The target is an S1 motif domain-containing protein.

Target sequence: MRQGVLMLTDHQECRVTVTAVAPVGVLVDADGDEGFIDQAKLPSWWSDVPHVSVGDRLRAVVLDASRTPPRLSALPGDMRRAETLRRTGQ

Starting minibinder sequence: SEEFEEEFKEIVREAKRTGDYTKGFQRALKLAKEYVQSSEDPEEAFEIAEAKLDAFFDMMLEALKNQ

Predicted complex (target, then binder):
Amino acid sequence: MRQGVLMLTDHQECRVTVTAVAPVGVLVDADGDEGFIDQAKLPSWWSDVPHVSVGDRLRAVVLDASRTPPRLSALPGDMRRAETLRRTGQ
Amino acid sequence: SEEFEEEFKEIVREAKRTGDYTKGFQRALKLAKEYVQSSEDPEEAFEIAEAKLDAFFDMMLEALKNQ
Repeated sequence: MRQGVLMLTDHQECRVTVTAVAPVGVLVDADGDEGFIDQAKLPSWWSDVPHVSVGDRLRAVVLDASRTPPRLSALPGDMRRAETLRRTGQ
Repeated sequence: SEEFEEEFKEIVREAKRTGDYTKGFQRALKLAKEYVQSSEDPEEAFEIAEAKLDAFFDMMLEALKNQ
């Protein structure tokens, strides 16, 4: 079903666009679905990479699709863990 | 470490006392970063810090839902 492509599911990788930046994290758009990446789930918190700005696109992974908004992560380690979980059936 | 754990507990207590969980999360983020950066085993420290931050984040979300 084409509508299923627009729904976020746990461990799904997606490209997202930052829609709002706040001290505790960022809101993102994932193909029409809202998501949230808290500050600890952004590489810029842990290293000297530049922080994201509104309009930036980044790769992310869904940590918990059941939250409102869903929780996502942009950390490479979380993407690796999600890949493993996808391969083992979650 | 014992120092990280105690400081983290103090941040939790202050957030509960004041109701300012956003400020508490910002303080927890800074503490966790310092802990990871000073650790002899940064990978292990990161896992510990991440678990603590996830718990705090959930607490913050619950508090905001009641506003």

All structures and effects on binding described here are computed estimates, and none has been tested by experiment.

Does E50K leave the target bound more firmly than the starting sequence does?

Prediction: No, far less firmly. Glu50, on binder helix 3, forms salt bridges with the target's Lys41 and Arg81 and also lies near its Asp78. With lysine here, no reliable model of the complex emerges. A positive charge facing Lys41 and Arg81 is probably repelled, despite the acid nearby. The starting design remains the parent sequence, which is replaced only when a mutant improves on it.

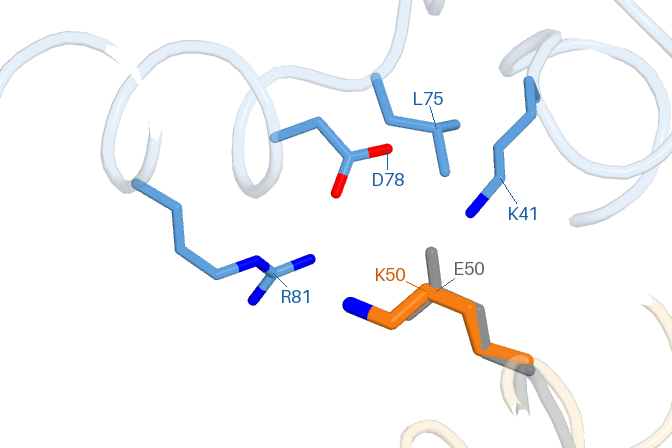
E50K laid onto the parent's pose, with the old side chain in gray, the new one in orange and target residues Lys41, Leu75, Asp78 and Arg81 in blue. The close-ups each come from a single predicted structure, whose polar contacts are dashed; only those that persist from model to model count as bonds in the text.

Is L29F likely to hurt the interaction with the target?

Prediction: Yes, it likely hurts it. Leu29, on binder helix 2, nestles against the target's Gln39, Ala40 and Trp45, and its backbone hydrogen bonds to Trp45. The mutant cannot be placed on the target with confidence. Phenylalanine is still hydrophobic, so the trouble may be fitting a larger, rigid ring into this space.

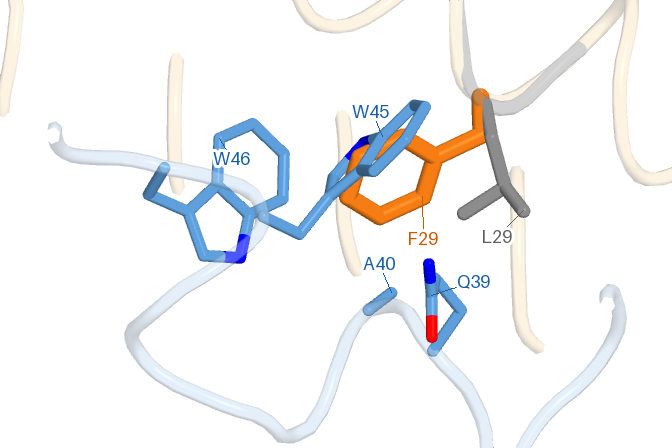
L29F laid onto the parent's pose, beside target residues Gln39, Ala40, Trp45 and Trp46.

Is it true that Q26A/D54Y/D58S would leave binding unaffected?

Prediction: No, binding would drop sharply. In the parent sequence, Gln26 on helix 2 rests on the target's Pro23. On helix 3, Asp54 forms salt bridges with the target's Lys41 and Arg71, and Asp58 pairs with its Arg67. The mutant has no dependable binding mode. Removing the acids that face these basic residues is a plausible cause, but the substitutions cannot be judged separately here.

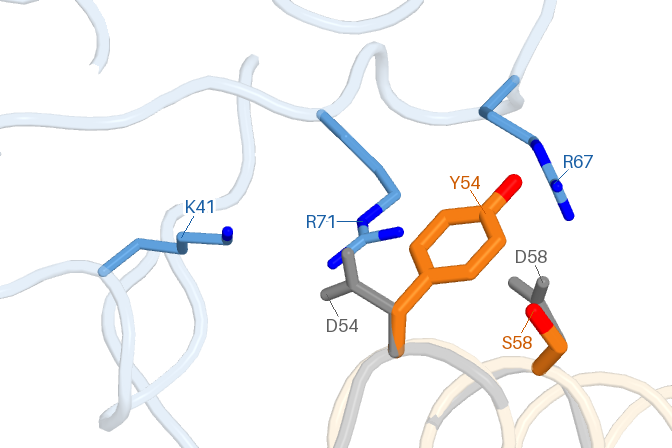
D54Y/D58S laid onto the parent's pose, near target residues Lys41, Arg67 and Arg71.

With F57Y, is the target held more firmly than by the parent sequence?

Prediction: Yes, more firmly. Phe57, on binder helix 3, lies against the target's Phe36, Asp38 and Arg71, and tyrosine keeps the same partners. Its ring preserves the packing, while its hydroxyl may suit the partly polar surroundings, although no new hydrogen bond appears. The binder's Asp54 also no longer sits close to the like charge of target Asp38, which may help. F57Y is carried forward.

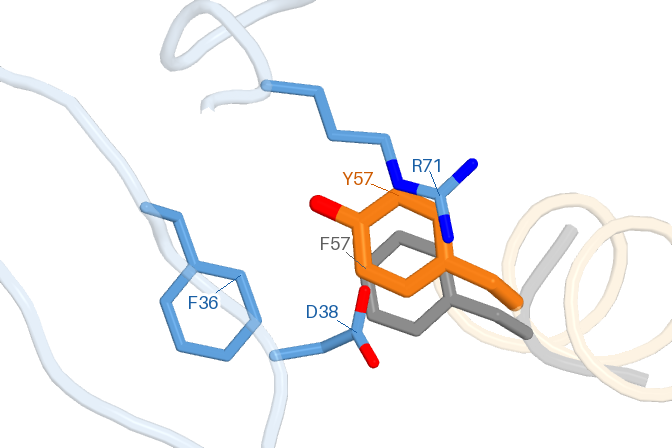
F57Y with target residues Phe36, Asp38 and Arg71.

Could you say whether L53D is likely to harm the interaction?

Prediction: Yes, it likely harms it badly. Leu53, on binder helix 3, presses against the target's Trp46, and with aspartate the binder finds no convincing position. A short, charged side chain is costly to remove from water and is probably a poor partner for the broad tryptophan ring.

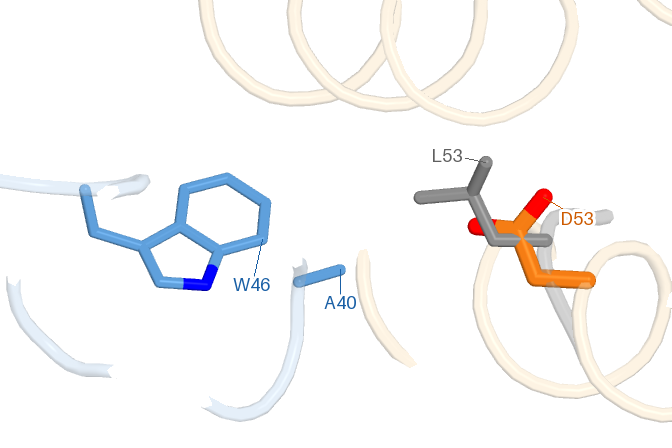
L53D with target residues Ala40 and Trp46.

Would L53V leave binding to the target unchanged?

Prediction: No, binding would fall steeply. Valine loses the leucine's contact with target Trp46 and only grazes Ala40. The binder's Lys30 also stops touching target Trp45. Hydrophobic character alone seems insufficient at position 53: valine is a carbon shorter and branches next to the backbone, so it apparently lacks the reach.

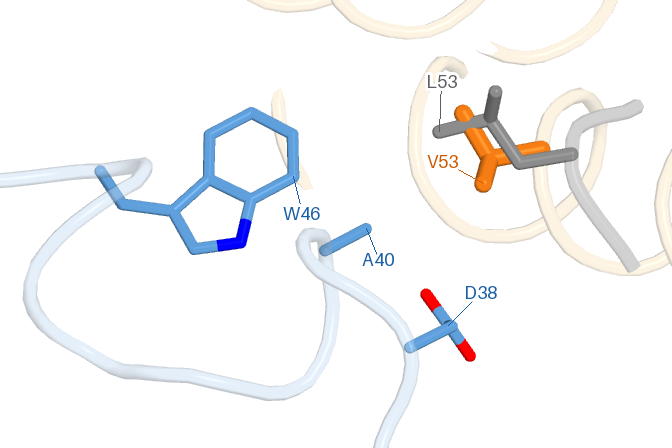
L53V with target residues Asp38, Ala40 and Trp46.

Does F25N/Y57Q/L61Q grip the target more firmly than the parent sequence does?

Prediction: No, much less firmly. On the binder, Phe25 in helix 2 covers the target's Val24 and Asp38, Tyr57 meets its Phe36, Asp38 and Arg71, and Leu61 in helix 3 just brushes its Arg67. The mutant yields no trustworthy complex. Exchanging aromatic rings and a leucine for polar amides probably strips away useful packing, though each substitution's share is unknown.

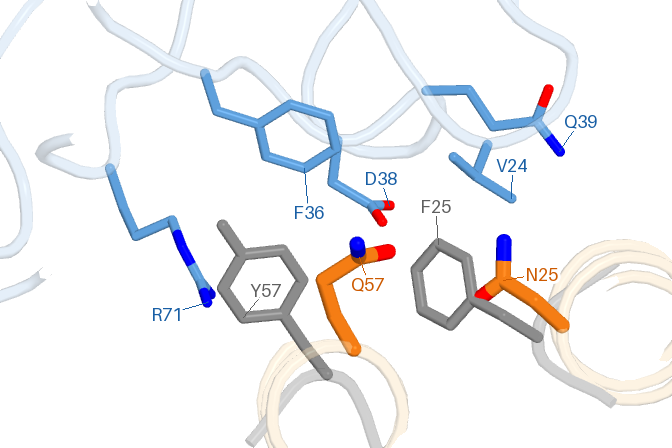
F25N/Y57Q with target residues Val24, Phe36, Asp38, Gln39 and Arg71.

Is V36I likely to weaken the interaction?

Prediction: Yes, and by a large margin. Val36, on binder helix 2, touches the target's Trp46, and so does isoleucine. However, the backbone hydrogen bond from binder Leu29 to target Trp45 disappears. The extra carbon may nudge the helix out of position, but the contacts do not fully explain so large a loss.

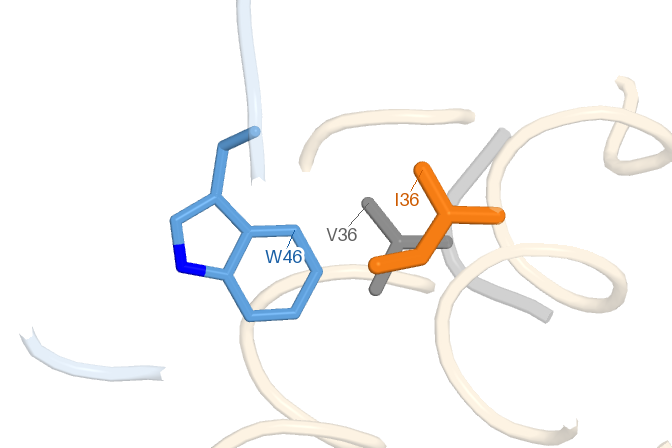
V36I with target residue Trp46.

Is it true that Q26V/A32L/E50R would make no difference to binding?

Prediction: No, binding would drop greatly. In the parent sequence, Gln26 contacts target Pro23, Ala32 on helix 2 skims target Trp46, and Glu50 pairs with target Lys41 close to Asp78. The mutant's placement is uncertain. Arginine at 50 may be repelled as lysine seemed to be, and leucine at 32 may crowd Trp46, but no single substitution can be blamed.

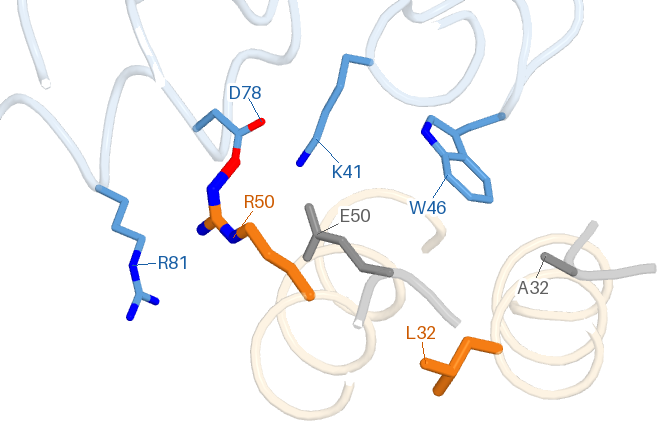
A32L/E50R with target residues Lys41, Trp46, Asp78 and Arg81.

Does Q26K leave the target more firmly bound than the parent sequence does?

Prediction: No, less firmly. Lysine rests on the target's Pro23 as glutamine does, but the binder's Thr22, a turn away on helix 2, loses touch with target Val24. A charged side chain may be less welcome beside this nonpolar loop segment, although the contacts leave the cause unclear.

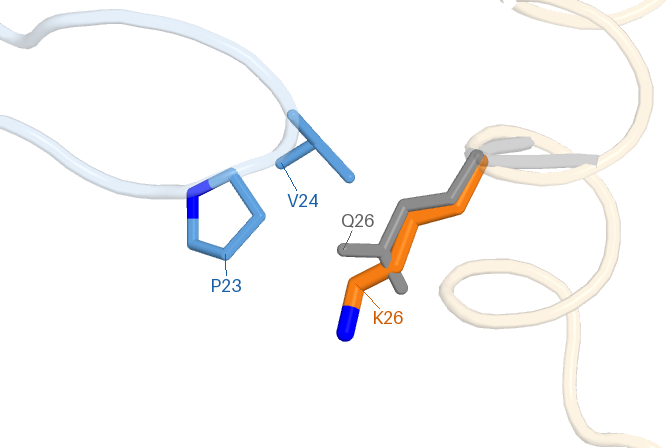
Q26K with target residues Pro23 and Val24.

Should we expect R27K/K30R/K33R to hurt the interaction?

Prediction: No, it should actually help. These substitutions all lie on binder helix 2 and conserve positive charge. Position 27 has no lasting target contact before or after, while positions 30 and 33 continue to lie against target Trp45. The hydrogen bond from Lys33 to the Trp45 backbone is absent with arginine in this model, as is the contact between binder Thr22 and target Val24.

Arginine's flat guanidinium group often sits well on tryptophan, which may contribute. Still, the contacts show no clear source for the gain, and credit belongs to the set. R27K/K30R/K33R joins F57Y in the parent sequence.

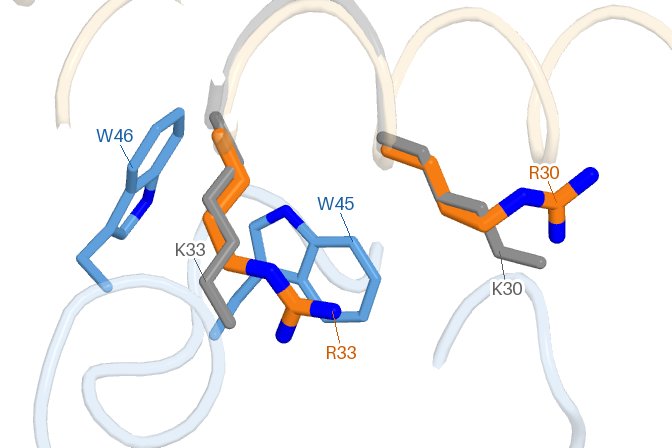
K30R/K33R with target residues Trp45 and Trp46.

In this new parent sequence, would L53V leave binding unaffected?

Prediction: No, binding would again drop sharply. Valine gives up the leucine's packing against target Trp46 and makes only glancing contact with Asp38 and Ala40. The same result in a different background strengthens the inference that this position needs enough length to reach the tryptophan.

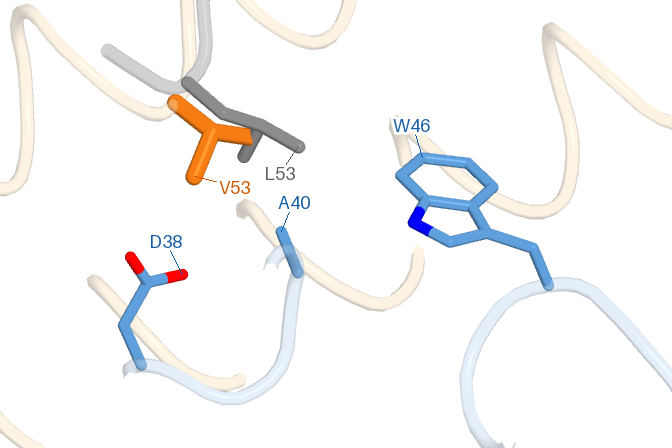
L53V beside target residues Asp38, Ala40 and Trp46.

Is the target bound more firmly with D54T than with the parent sequence?

Prediction: No, far less firmly. The binder's Asp54 bridges the target's Lys41 and Arg71, and the threonine mutant has no well-defined place on the target. Threonine can hydrogen bond but is neutral, so this basic patch probably calls for a negative charge. Threonine's weaker tendency to form helices may add to the cost.

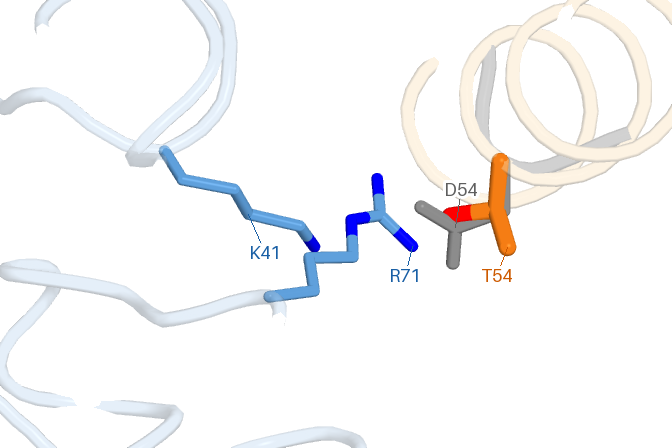
D54T laid onto the parent's pose, with target residues Lys41 and Arg71.

Is D58V likely to damage the interaction with the target?

Prediction: Yes, severely. Valine cannot reproduce the salt bridge between binder Asp58 and the target's loop residue Arg67, and the modeled complex becomes unreliable. The earlier mutant containing D58S also lacks this acid, which fits the idea that the charge pair helps anchor helix 3.

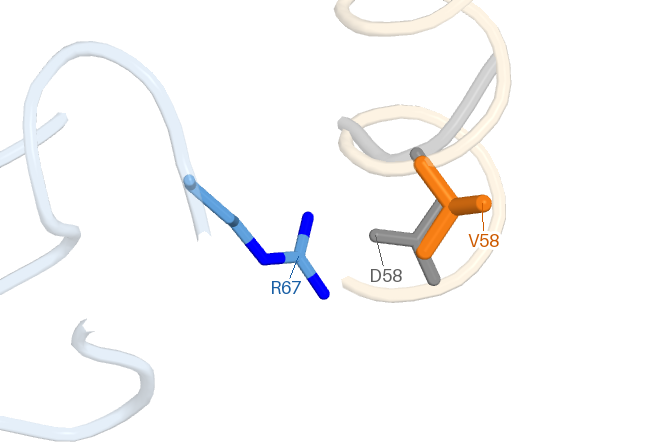
D58V laid onto the parent's pose, with target residue Arg67.

Is it true that L29D would leave binding as it is?

Prediction: No, binding would be much weaker. Binder Leu29 fits against the target's Gln39, Ala40 and Trp45, whereas the aspartate mutant settles into no credible arrangement. It probably loses nonpolar packing and brings a charge into a sheltered spot. Together with L29F, this suggests that both shape and hydrophobicity matter here.

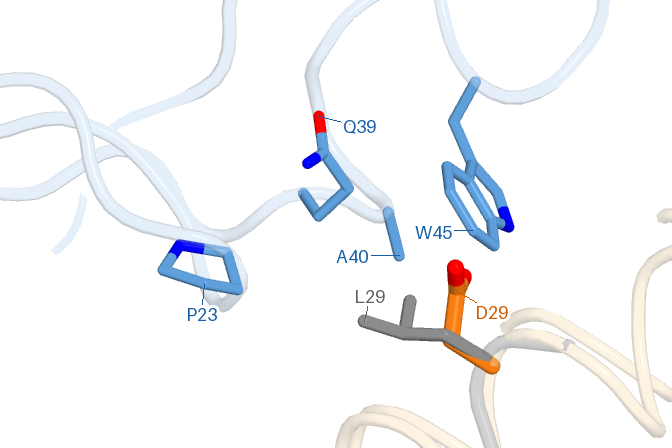
L29D laid onto the parent's pose, among target residues Pro23, Gln39, Ala40 and Trp45.

Does L61R hold the target more firmly than the parent sequence does?

Prediction: No, much less firmly. In the current parent sequence, Leu61 lies along the target's Arg67. With arginine here, the binder's position cannot be established. The new positive charge may repel Arg67 or compete with it for the binder's nearby Asp58.

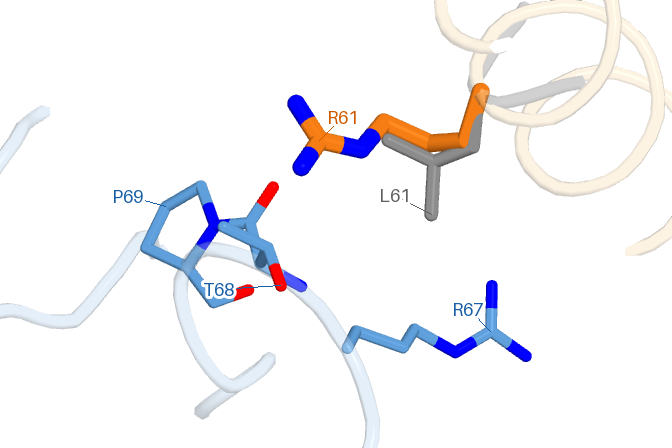
L61R laid onto the parent's pose, near target residues Arg67, Thr68 and Pro69.

Is E50Q likely to hurt the interaction with the target?

Prediction: No, it should help a great deal. Binder Glu50 forms a salt bridge with target Lys41 but sits close to the negative charge of Asp78. Glutamine hydrogen bonds to Lys41 and to the backbone of target Ala40, and the binder's Leu53 gains packing against Ala40.

The neutral amide probably relieves repulsion from Asp78, and unlike a carboxylate it can donate a hydrogen bond as well as accept one. Alongside E50K and the mutant containing E50R, this suggests that a site with mixed charges prefers a neutral polar partner. E50Q is carried forward.

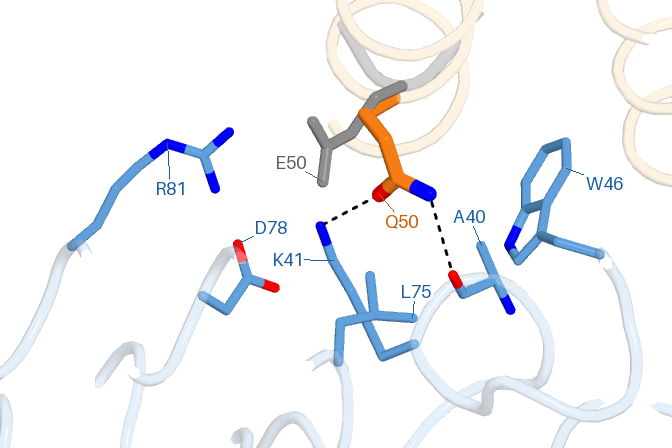
E50Q with target residues Ala40, Lys41, Trp46, Leu75, Asp78 and Arg81.

Would E47S leave binding to the target unaffected?

Prediction: Yes, essentially unaffected. Neither glutamate nor serine at this position on binder helix 3 makes a persistent contact with the target, which probably explains why the change in size and charge is tolerated. The parent sequence keeps Glu47.

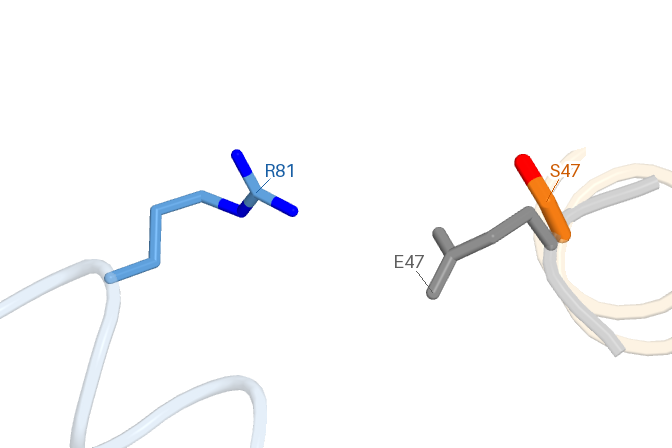
E47S with target residue Arg81.

Does A32S/R33A/Y57E leave the target bound more firmly than the parent sequence does?

Prediction: No, far less firmly. In the current parent's model, Ala32 touches target Trp46, Arg33 lies against target Trp45 and now hydrogen bonds to its backbone, and Tyr57 covers target Phe36, Asp38 and Arg71. The mutant gives no reliable complex. Lost packing around the tryptophans and an acid replacing the ring beside Asp38 could each contribute, but their effects are not separated.

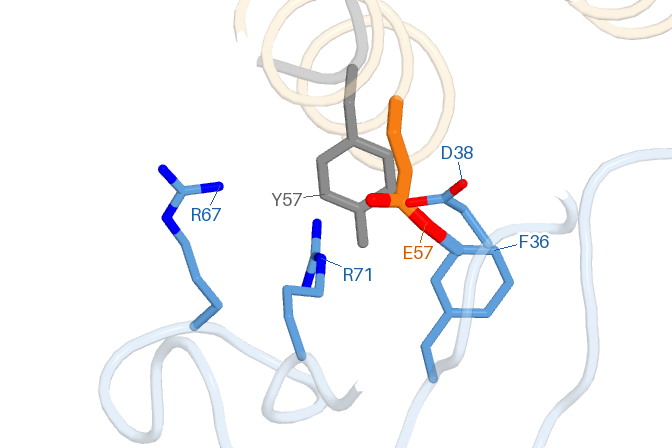
Y57E with target residues Phe36, Asp38, Arg67 and Arg71.

The best design overall carries R27K/K30R/K33R/E50Q/F57Y. It is predicted to bind far better than the starting design, and its interface is modeled with confidence.

Final sequence: SEEFEEEFKEIVREAKRTGDYTKGFQKALRLAREYVQSSEDPEEAFEIAQAKLDAFYDMMLEALKNQ

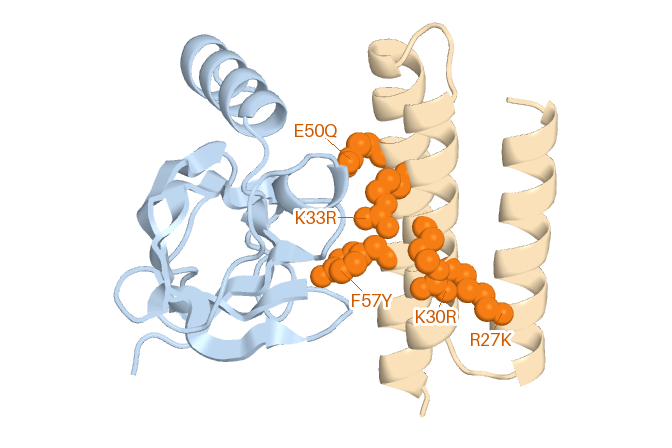
The whole final complex, with the target in pale blue, the binder in pale orange and the side chains that differ from the start as orange spheres.

The predictions favor a binder that fits closely around the target's Trp45 and Trp46. Binder Leu29, Arg30 and Arg33 meet Trp45, while Ala32, Val36, Phe46 and Leu53 meet Trp46. Size appears to matter here, with leucine preferred at 29 and 53 and valine over isoleucine at 36. The arginines at 30 and 33 are supported only as a set with Lys27. Binder Thr22, Phe25 and Gln26 extend the interface over the target's Pro23 and Val24.

Along binder helix 3, the predictions favor a neutral amide at 50 for target Ala40 and Lys41, aspartate at 54 for Lys41 and Arg71, and aspartate at 58 for Arg67. They also favor tyrosine at 57 against the target's Phe36, Asp38 and Arg71, and leucine over arginine at 61.

The changes to avoid, as modeled, are positive charge at binder positions 26, 50 or 61, an acid in place of Leu29 or Leu53, extra bulk at 29 or 36, a shorter side chain at 53, and loss of the acid at 54 or 58.